Student: The target is a bacterial SprT-like domain-containing protein: MAQNRKTRNVLKALNYDLFKPESLIPPAPATLYTKIRAATQEPSRHAQTISISSHHDVLPDIADLHRRFDMFNWMFFGGKLPPVKIEYSNRMTSAGSYSRYDHLIKIGRKYHEIFPEEIDDTLKHEMIHIIHFRHDATFKELAARIGASIKAKAHPLLRKPPKYIYVCPECGKEYPRQKRLVMASCGKCSKGRVFDERYKLKLKKLL

The starting design is a 71-residue minibinder: SLNLSPKTMALLPLALRIIREAERQERIANDESDDGEESEYRYEEDDEEELRGITPMSVAEARAYARRLLQ

In silico complex, binder last:
């Protein structure tokens, strides 16, 4: 059964239109999006006020996160978002995540110990994913309406160390990476920004 | 029509990985959201560094490569 699923996936990918990749993410329902878009007419003033209040010394507990979720739902989404689970994650270095199949918002503890003032922004960002999963133009429009950011803040303590060193066989330039490269060539040697098998990066060592 | 040789079946995971990685790199280059069950909200600098100085295989190239691999 697992082999049949993998076979079907490869055949589907081979049959994709060469210029138009297929999305597997269901789009937000048009009527729900339309209702929520109308409800977000004045988001920025409330978002700024809420963000300021999150500068206190202690990160909110789960009950407080749910209370903020309900407040933002009413203020920015017309009360139309369905309930979700909310939890902190001690392992992640990202600000947060949303799982659409588990109906779960995770809030990154490490990130918010560095940026405690960002709790409300993170929560608002993940709430948009309940109705619009991809970070496309529609997501960016909704985020602007409610005062949520698209990209989280950077910090050196959140940066993961590289796990791999890749090397160009032609010029010898080394490329430390956090993830394995599958099919990538040296950008220095591949001047046309096109993959070039002559300059395919090779794994030199594991770190 | 899904009656594939043992050699072809053994290569399917690699072919799929090549295509999916090219699709992932294209989404990152176009500043689009993650695809799948979970979306992450993180700072983009790590993703930009992962792409810095390399030229990934395009989706079109990956599909063509996968077809040749499975022949």
């Amino acid at each position: 059964m697992a082999q049949n699923r993998k076979t079907r996936n490869v055949l589907k990918a081979l049959n994709y239109d060469l210029f138009k990749p297929e999305s597997l993410i269901p789009p937000a329902p048009a009527t729900l999006y339309t209702k929520i878009r109308a409800a977000t007419q004045e988001p920025s003033r409330h978002a700024q006020t809420i963000s300021i209040s999150s500068h206190h010394d202690v990160l909110p507990d789960i009950a407080d996160l749910h209370r903020r979720f309900d407040m933002f739902n009413w203020m920015f989404f017309g009360g139309k978002l369905p309930p979700v689970k909310i939890e902190y994650s001690n392992r992640m270095t990202s600000a947060g995540s949303y799982s659409r199949y588990d109906h779960l918002i995770k809030i990154g503890r490490k990130y918010h110990e560095i940026f405690p003032e960002e709790i409300d922004d993170t929560l608002k960002h993940e709430m948009i994913h309940i109705i619009h999963f991809r970070h496309d133009a529609t997501f960016k429009e909704l985020a602007a309406r409610i005062g949520a950011s698209i990209k989280a803040k950077a910090h050196p303590l959140l940066r993961k160390p590289p796990k791999y060193i890749y090397v160009c066989p032609e010029c010898g330039k080394e490329y430390p990476r956090q993830k394995r490269l599958v099919m990538a060539s040296c950008g220095k040697c591949s001047k046309g920004r096109v993959f070039d098998e002559r300059y395919k990066l090779k794994l030199k060592k594991l770190l | 029509s899904l009656n594939l040789s043992p050699k072809t079946m053994a290569l399917l995971p690699l072919a799929l990985r090549i295509i999916r990685e090219a699709e992932r790199q294209e989404r990152i280059a176009n500043d689009e959201s993650d695809d799948g069950e979970e979306s992450e909200y993180r700072y983009e600098e790590d993703d930009e560094e992962e792409l810095r100085g390399i030229t990934p295989m395009s989706v079109a190239e990956a599909r063509a490569y996968a077809r040749r691999l499975l022949q």

What does the site look like?

Tutor: The binder lays one strand along target A95 to R100 and another against target M183 to G187, while its helices meet target V182, M183 and the N-terminal helix. Every structure, gain, loss and tie here is a computed estimate, not a measurement.

Student: Is binding better after the binder swaps E21I and E48R, or not?

Tutor: Not better; it is predicted to be unchanged. Isoleucine rests against target V182 as glutamate does, and position 48 gives up only a marginal contact with target K151. The starting design remains the current lead.

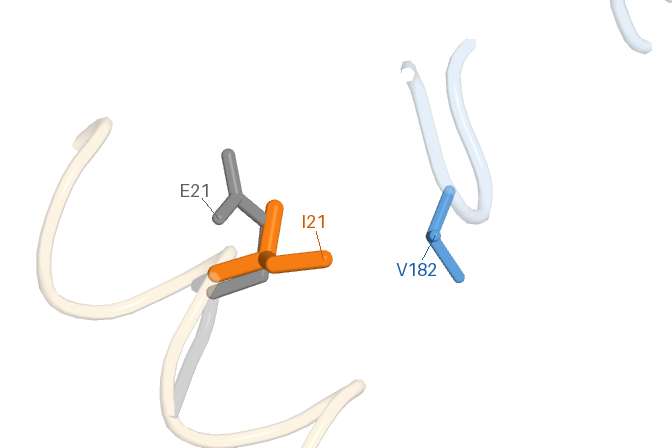
E21I beside target V182, with the old side chain gray, the new one orange and target residues blue. These views use one predicted model apiece and draw its polar contacts as dashes; the discussion ignores those that don't recur across predictions.

Student: How would L16R and Y43S change the interaction?

Tutor: They would strengthen it, by prediction. Position 16 trades contact with target V10 for a salt bridge to D17 and contact with L18. The smaller S43 keeps target A154 but releases A152 and K153, while binder D47 gains a salt bridge to target K151. The new charge pairs may help, though neither swap can be credited alone. Both enter the current lead.

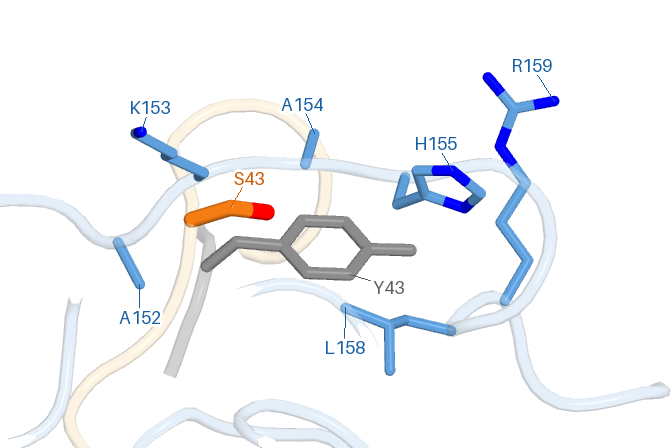
Y43S near target A152, K153 and A154.

Student: Does binding rise after L2I and S33A?

Tutor: No, predicted binding stays flat. Isoleucine meets target L11 just as leucine does, and position 33 replaces packing against target H135 with a hydrogen bond from its backbone. Neither conservative swap is kept.

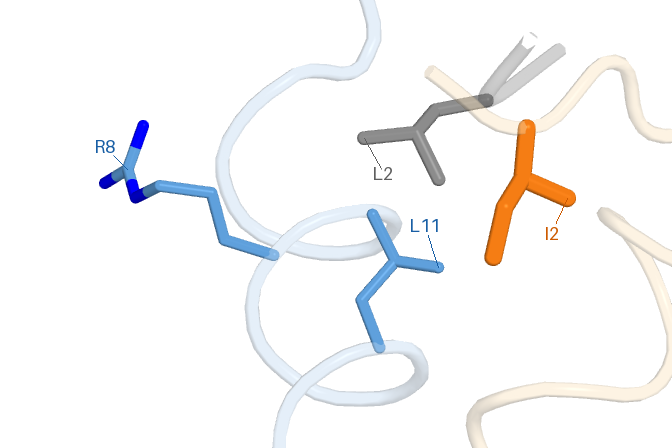
L2I beside target R8 and L11.

Student: Rate E32D with S39V: helps, hurts, or neutral?

Tutor: Neutral, as modelled. Binder D32 gains a salt bridge to target R134, while binder E44 loses one to target K151. V39 lacks serine's hydrogen bond to target H129, but still fits against H129 and F133 and pairs with the Y98 backbone. Gains and losses may cancel, and the current lead stands.

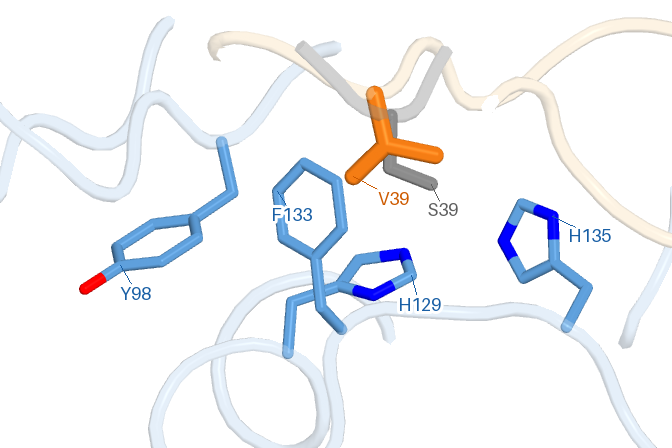
S39V among target Y98, H129 and F133.

Student: Is the D31Q and E61Y variant a poorer binder than the current lead?

Tutor: Yes, it is predicted to be poorer. Uncharged Q31 loses the salt bridges to target K140 and K151 and finds no lasting partner. Y61 settles against target F195, but binder E32, E44 and E49 each lose a contact. The blame can't be divided, and both swaps are dropped.

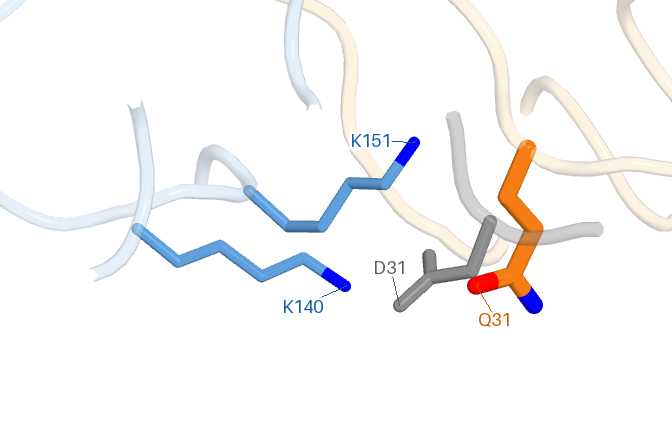
D31Q near target K140 and K151.

Student: Is binding better after I18R and R42K?

Tutor: No, it is computed to be worse. R18 still touches target M183 but brings positive charge near target K200. K42 behaves like the arginine, bonding to the backbone of target A152 and sitting near K179. Putting a charge on a hydrophobic contact is the likelier problem, though this round doesn't isolate it.

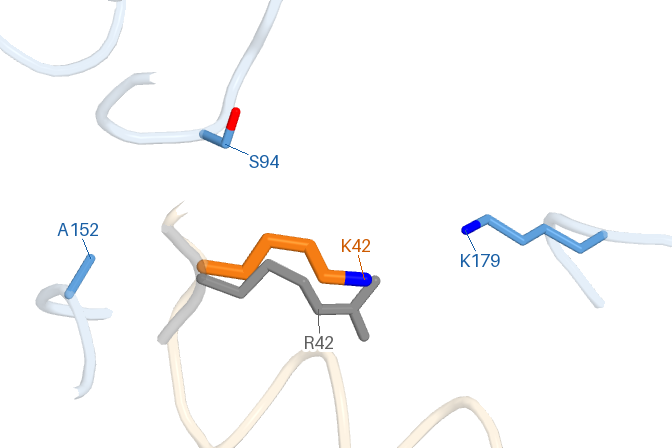
R42K with target S94, A152 and K179.

Student: What would S33L and S39W do to the interaction?

Tutor: They would be expected to weaken it. L33 mostly slips off target H135. W39 keeps the backbone pairing with target Y98 and reaches R134, but loses the hydrogen bond to H129. Valine loses that bond too without an overall penalty, so bulk is a more plausible concern at 39.

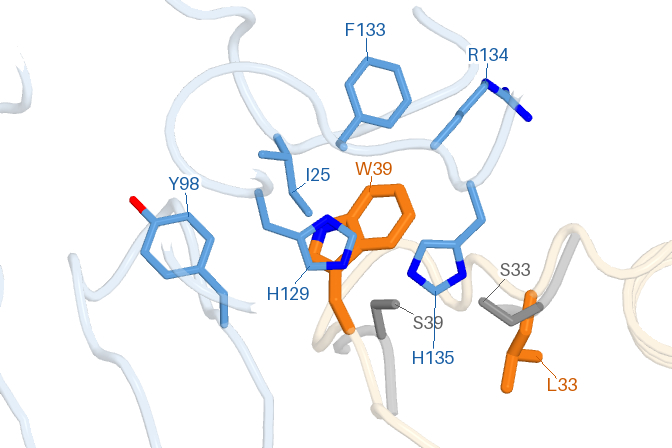
S39W and S33L around target H129, F133, R134 and H135.

Student: Does binding go up with R16D and R17E?

Tutor: No, the prediction stays level. D16 gives up the salt bridge to target D17 and lies against V10. Binder E17 forms a salt bridge to target R180 and closer contact with V182. One charge pair may stand in for the other. The current lead keeps both arginines.

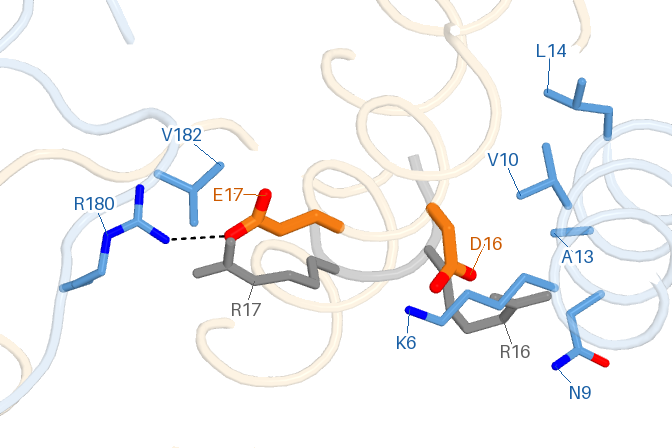
R16D and R17E with target V10, R180 and V182.

Student: Do R42G and T55V help, hurt, or neither?

Tutor: Neither, in the predictions. G42 loses the backbone bond to target A152 but also removes a positive charge near K179, a possible trade-off. V55, branched like threonine, keeps the strand pairing with target S185 and the contacts with S190, R193 and V194. The pair is set aside.

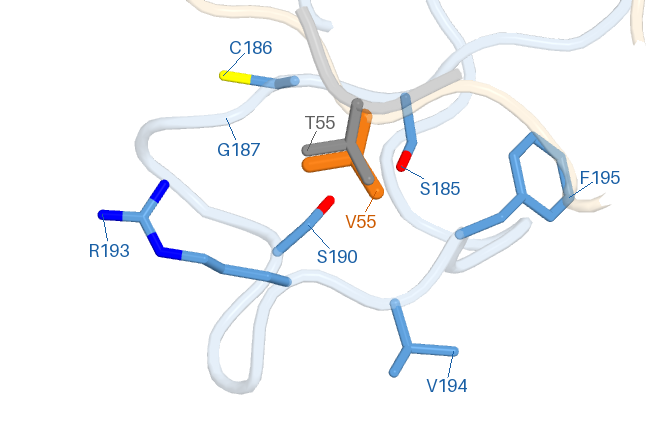
T55V beside target S185, S190, R193 and V194.

Student: Does D34L with L51P make a poorer binder than the current lead?

Tutor: Yes, a far poorer one by prediction. Beforehand, D34 only grazes target F133 and R134, and L51 only grazes target R177. The variant can't be placed reliably on the target, so contacts don't explain the drop. Proline may disrupt the binder's second helix, but that is an inference.

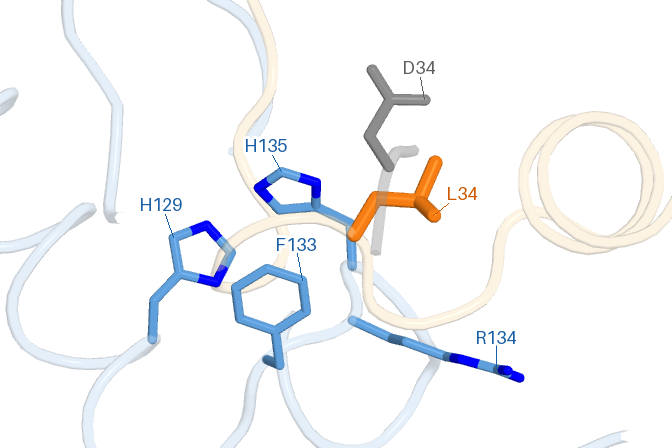
D34L near target F133 and R134, with the variant laid onto the earlier design's pose.

Student: Is binding any better after D31A and E50D?

Tutor: No, modelled binding is worse. Alanine can't form aspartate's salt bridges to target K140 and K151, and binder E44 also loses its bridge to K151. D50 retains its backbone bond to target R177. The visible change is greater at 31, though either swap could contribute.

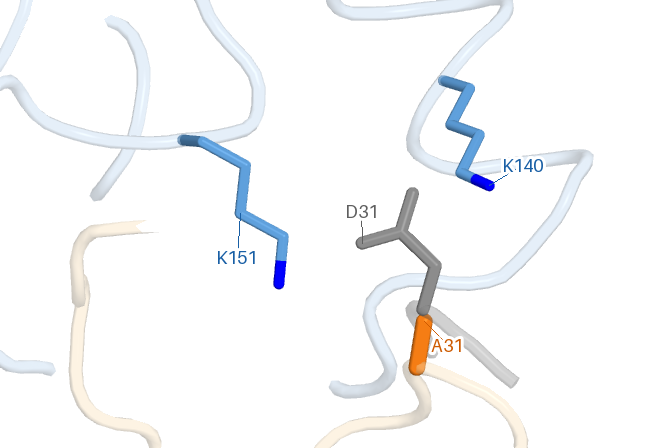
D31A near target K140 and K151.

Student: How would Y41E and R67Y affect the interaction?

Tutor: They would weaken it, according to the prediction. Y41 nestles among target T122, H125 and S149 to A152, hydrogen-bonds to D121 and pairs with the A95 and G96 backbone. Glutamate keeps none of this, and the binder shifts. Y67 meets target T7 and L11 in place of F19. Emptying the tyrosine's pocket is probably the main cost.

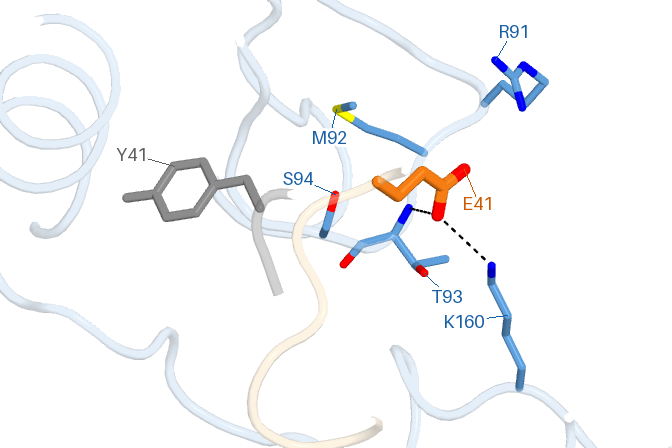
Y41E near target R91 to S94, with the old binder laid onto the new pose.

Student: Does binding rise after D31G and T55V?

Tutor: Yes, predicted binding rises. G31 loses the salt bridges to target K140 and K151, but binder E32 gains a backbone hydrogen bond to target H135, and binder S33 bonds to target K151. V55 keeps most of threonine's contacts. Glutamine and alanine lose the same bridges and fare worse, so that loss alone can't decide things; perhaps glycine lets the loop settle differently. Both swaps join the current lead.

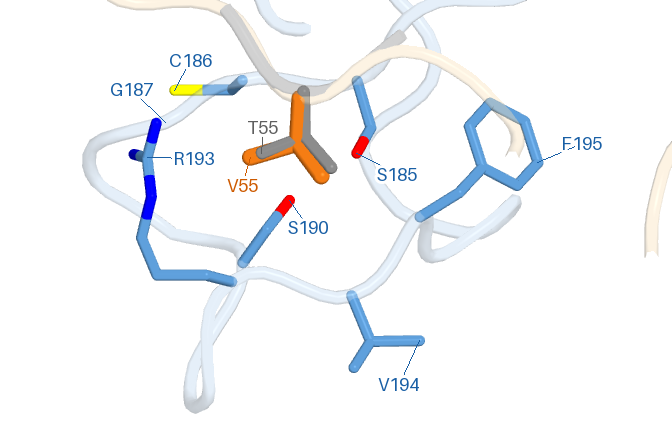
T55V against target S185, S190, R193 and V194.

Student: How do you rate S39Y with E44V?

Tutor: It hurts, as computed. Y39 stays against target H129 and F133 but loses serine's hydrogen bonds to both, and neighbouring binder E40 lets go of target S94. V44 gains contact with target K151. A second large ring at 39 accompanies a decline, which suggests limited room.

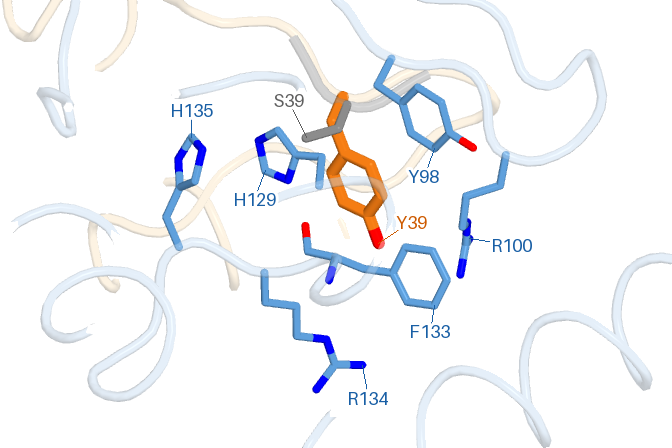
S39Y among target Y98, H129 and F133.

Student: Is the L12I and R16Y variant a poorer binder than the current lead?

Tutor: No, it is predicted to be equivalent. I12 sits more firmly against target L14. Y16 exchanges the salt bridge to target D17 for contact with L18 and L24, so hydrophobic packing may compensate. Neither swap is carried forward.

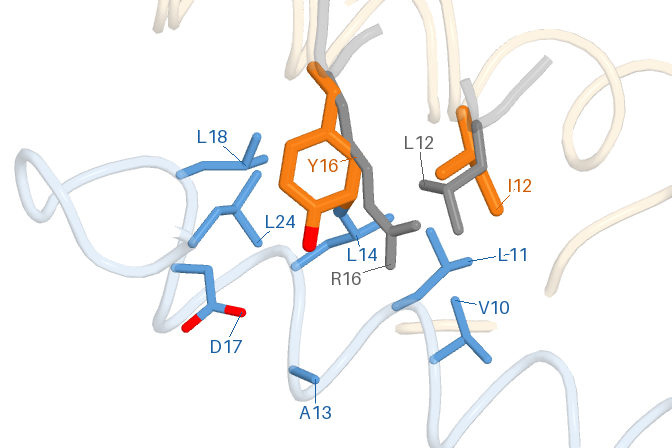
R16Y and L12I with target L14, D17, L18 and L24.

Student: Is binding better after L4Y and R27W, or not?

Tutor: It is expected to be worse. Position 4 moves from target N9 to V10 and A13, and W27 stays against target R134 without arginine's like charge. Those contacts don't explain the decline. Binder E32 and S33 do lose their hydrogen bonds to target H135 and K151, which may matter.

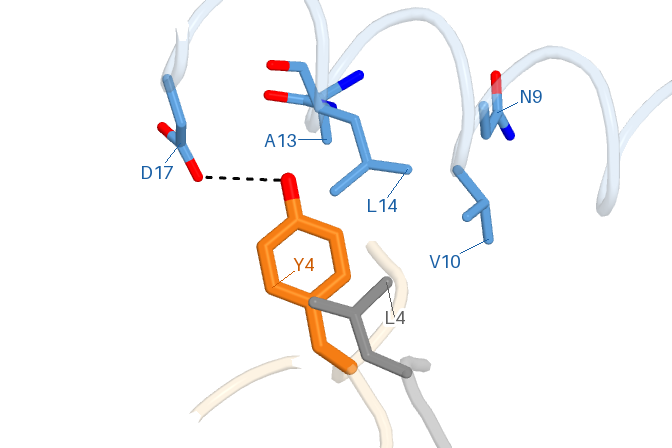
L4Y beside target N9, V10 and A13.

Student: How would E21F and R67L change the interaction?

Tutor: They would strengthen it, as modelled. Where glutamate touches only target V182, F21 spreads across L181, V182 and A184, and binder I18 also gains contact with V182. L67 keeps arginine's contact with target L11. The ring plausibly covers this hydrophobic patch more fully than glutamate or isoleucine, though L67 may share the credit. Both are kept.

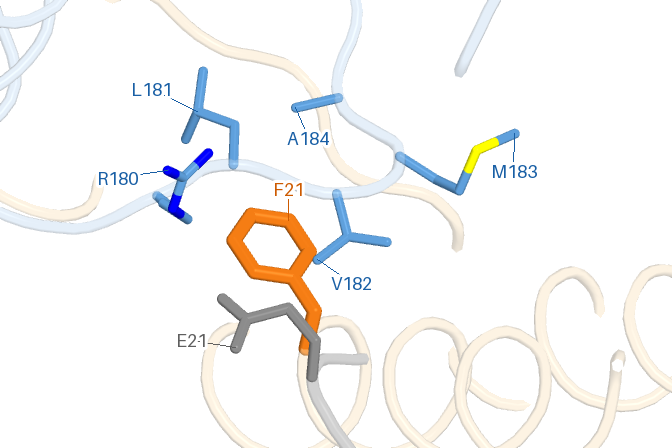
E21F against target L181, V182 and A184.

Student: Which design comes out best overall?

Tutor: The one carrying L16R, E21F, D31G, Y43S, T55V and R67L. It is predicted to bind far better than the start, with a confidently modelled interface. Its sequence is: SLNLSPKTMALLPLARRIIRFAERQERIANGESDDGEESEYRSEEDDEEELRGIVPMSVAEARAYALRLLQ

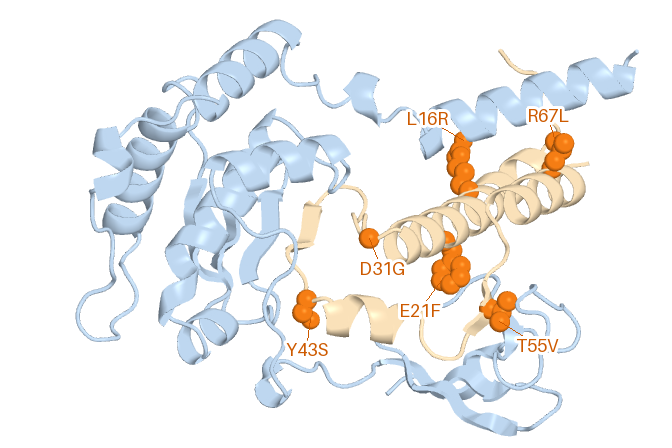
The final complex, with the target pale blue, the binder pale orange and side chains that differ from the start as orange spheres.

Student: So what does this target want from a binder?

Tutor: The predictions favor two strands paired with the target's backbone. On the first, binder Y41 fills the pocket by target D121 and H125, acidic E38 pairs with target K106, and a small residue at 39 fits against target H129 and F133. Around the second, binder I54, V55 and M57 supply hydrophobic contact with target L181, V194 and M183.

They also favor hydrophobic side chains at binder 18 and 21, particularly phenylalanine at 21, over target L181 to A184. Glycine at 31, serine at 43 and leucine at 67 each belong to an improving pair, while position 16 tolerates varied chemistry.

They disfavor glutamate at binder 41, large rings at 39, arginine at 18, glutamine or alanine at 31, L4Y with R27W and, most strongly, D34L with a proline in the second helix. Since every round pairs two swaps, each preference at a single position remains an inference.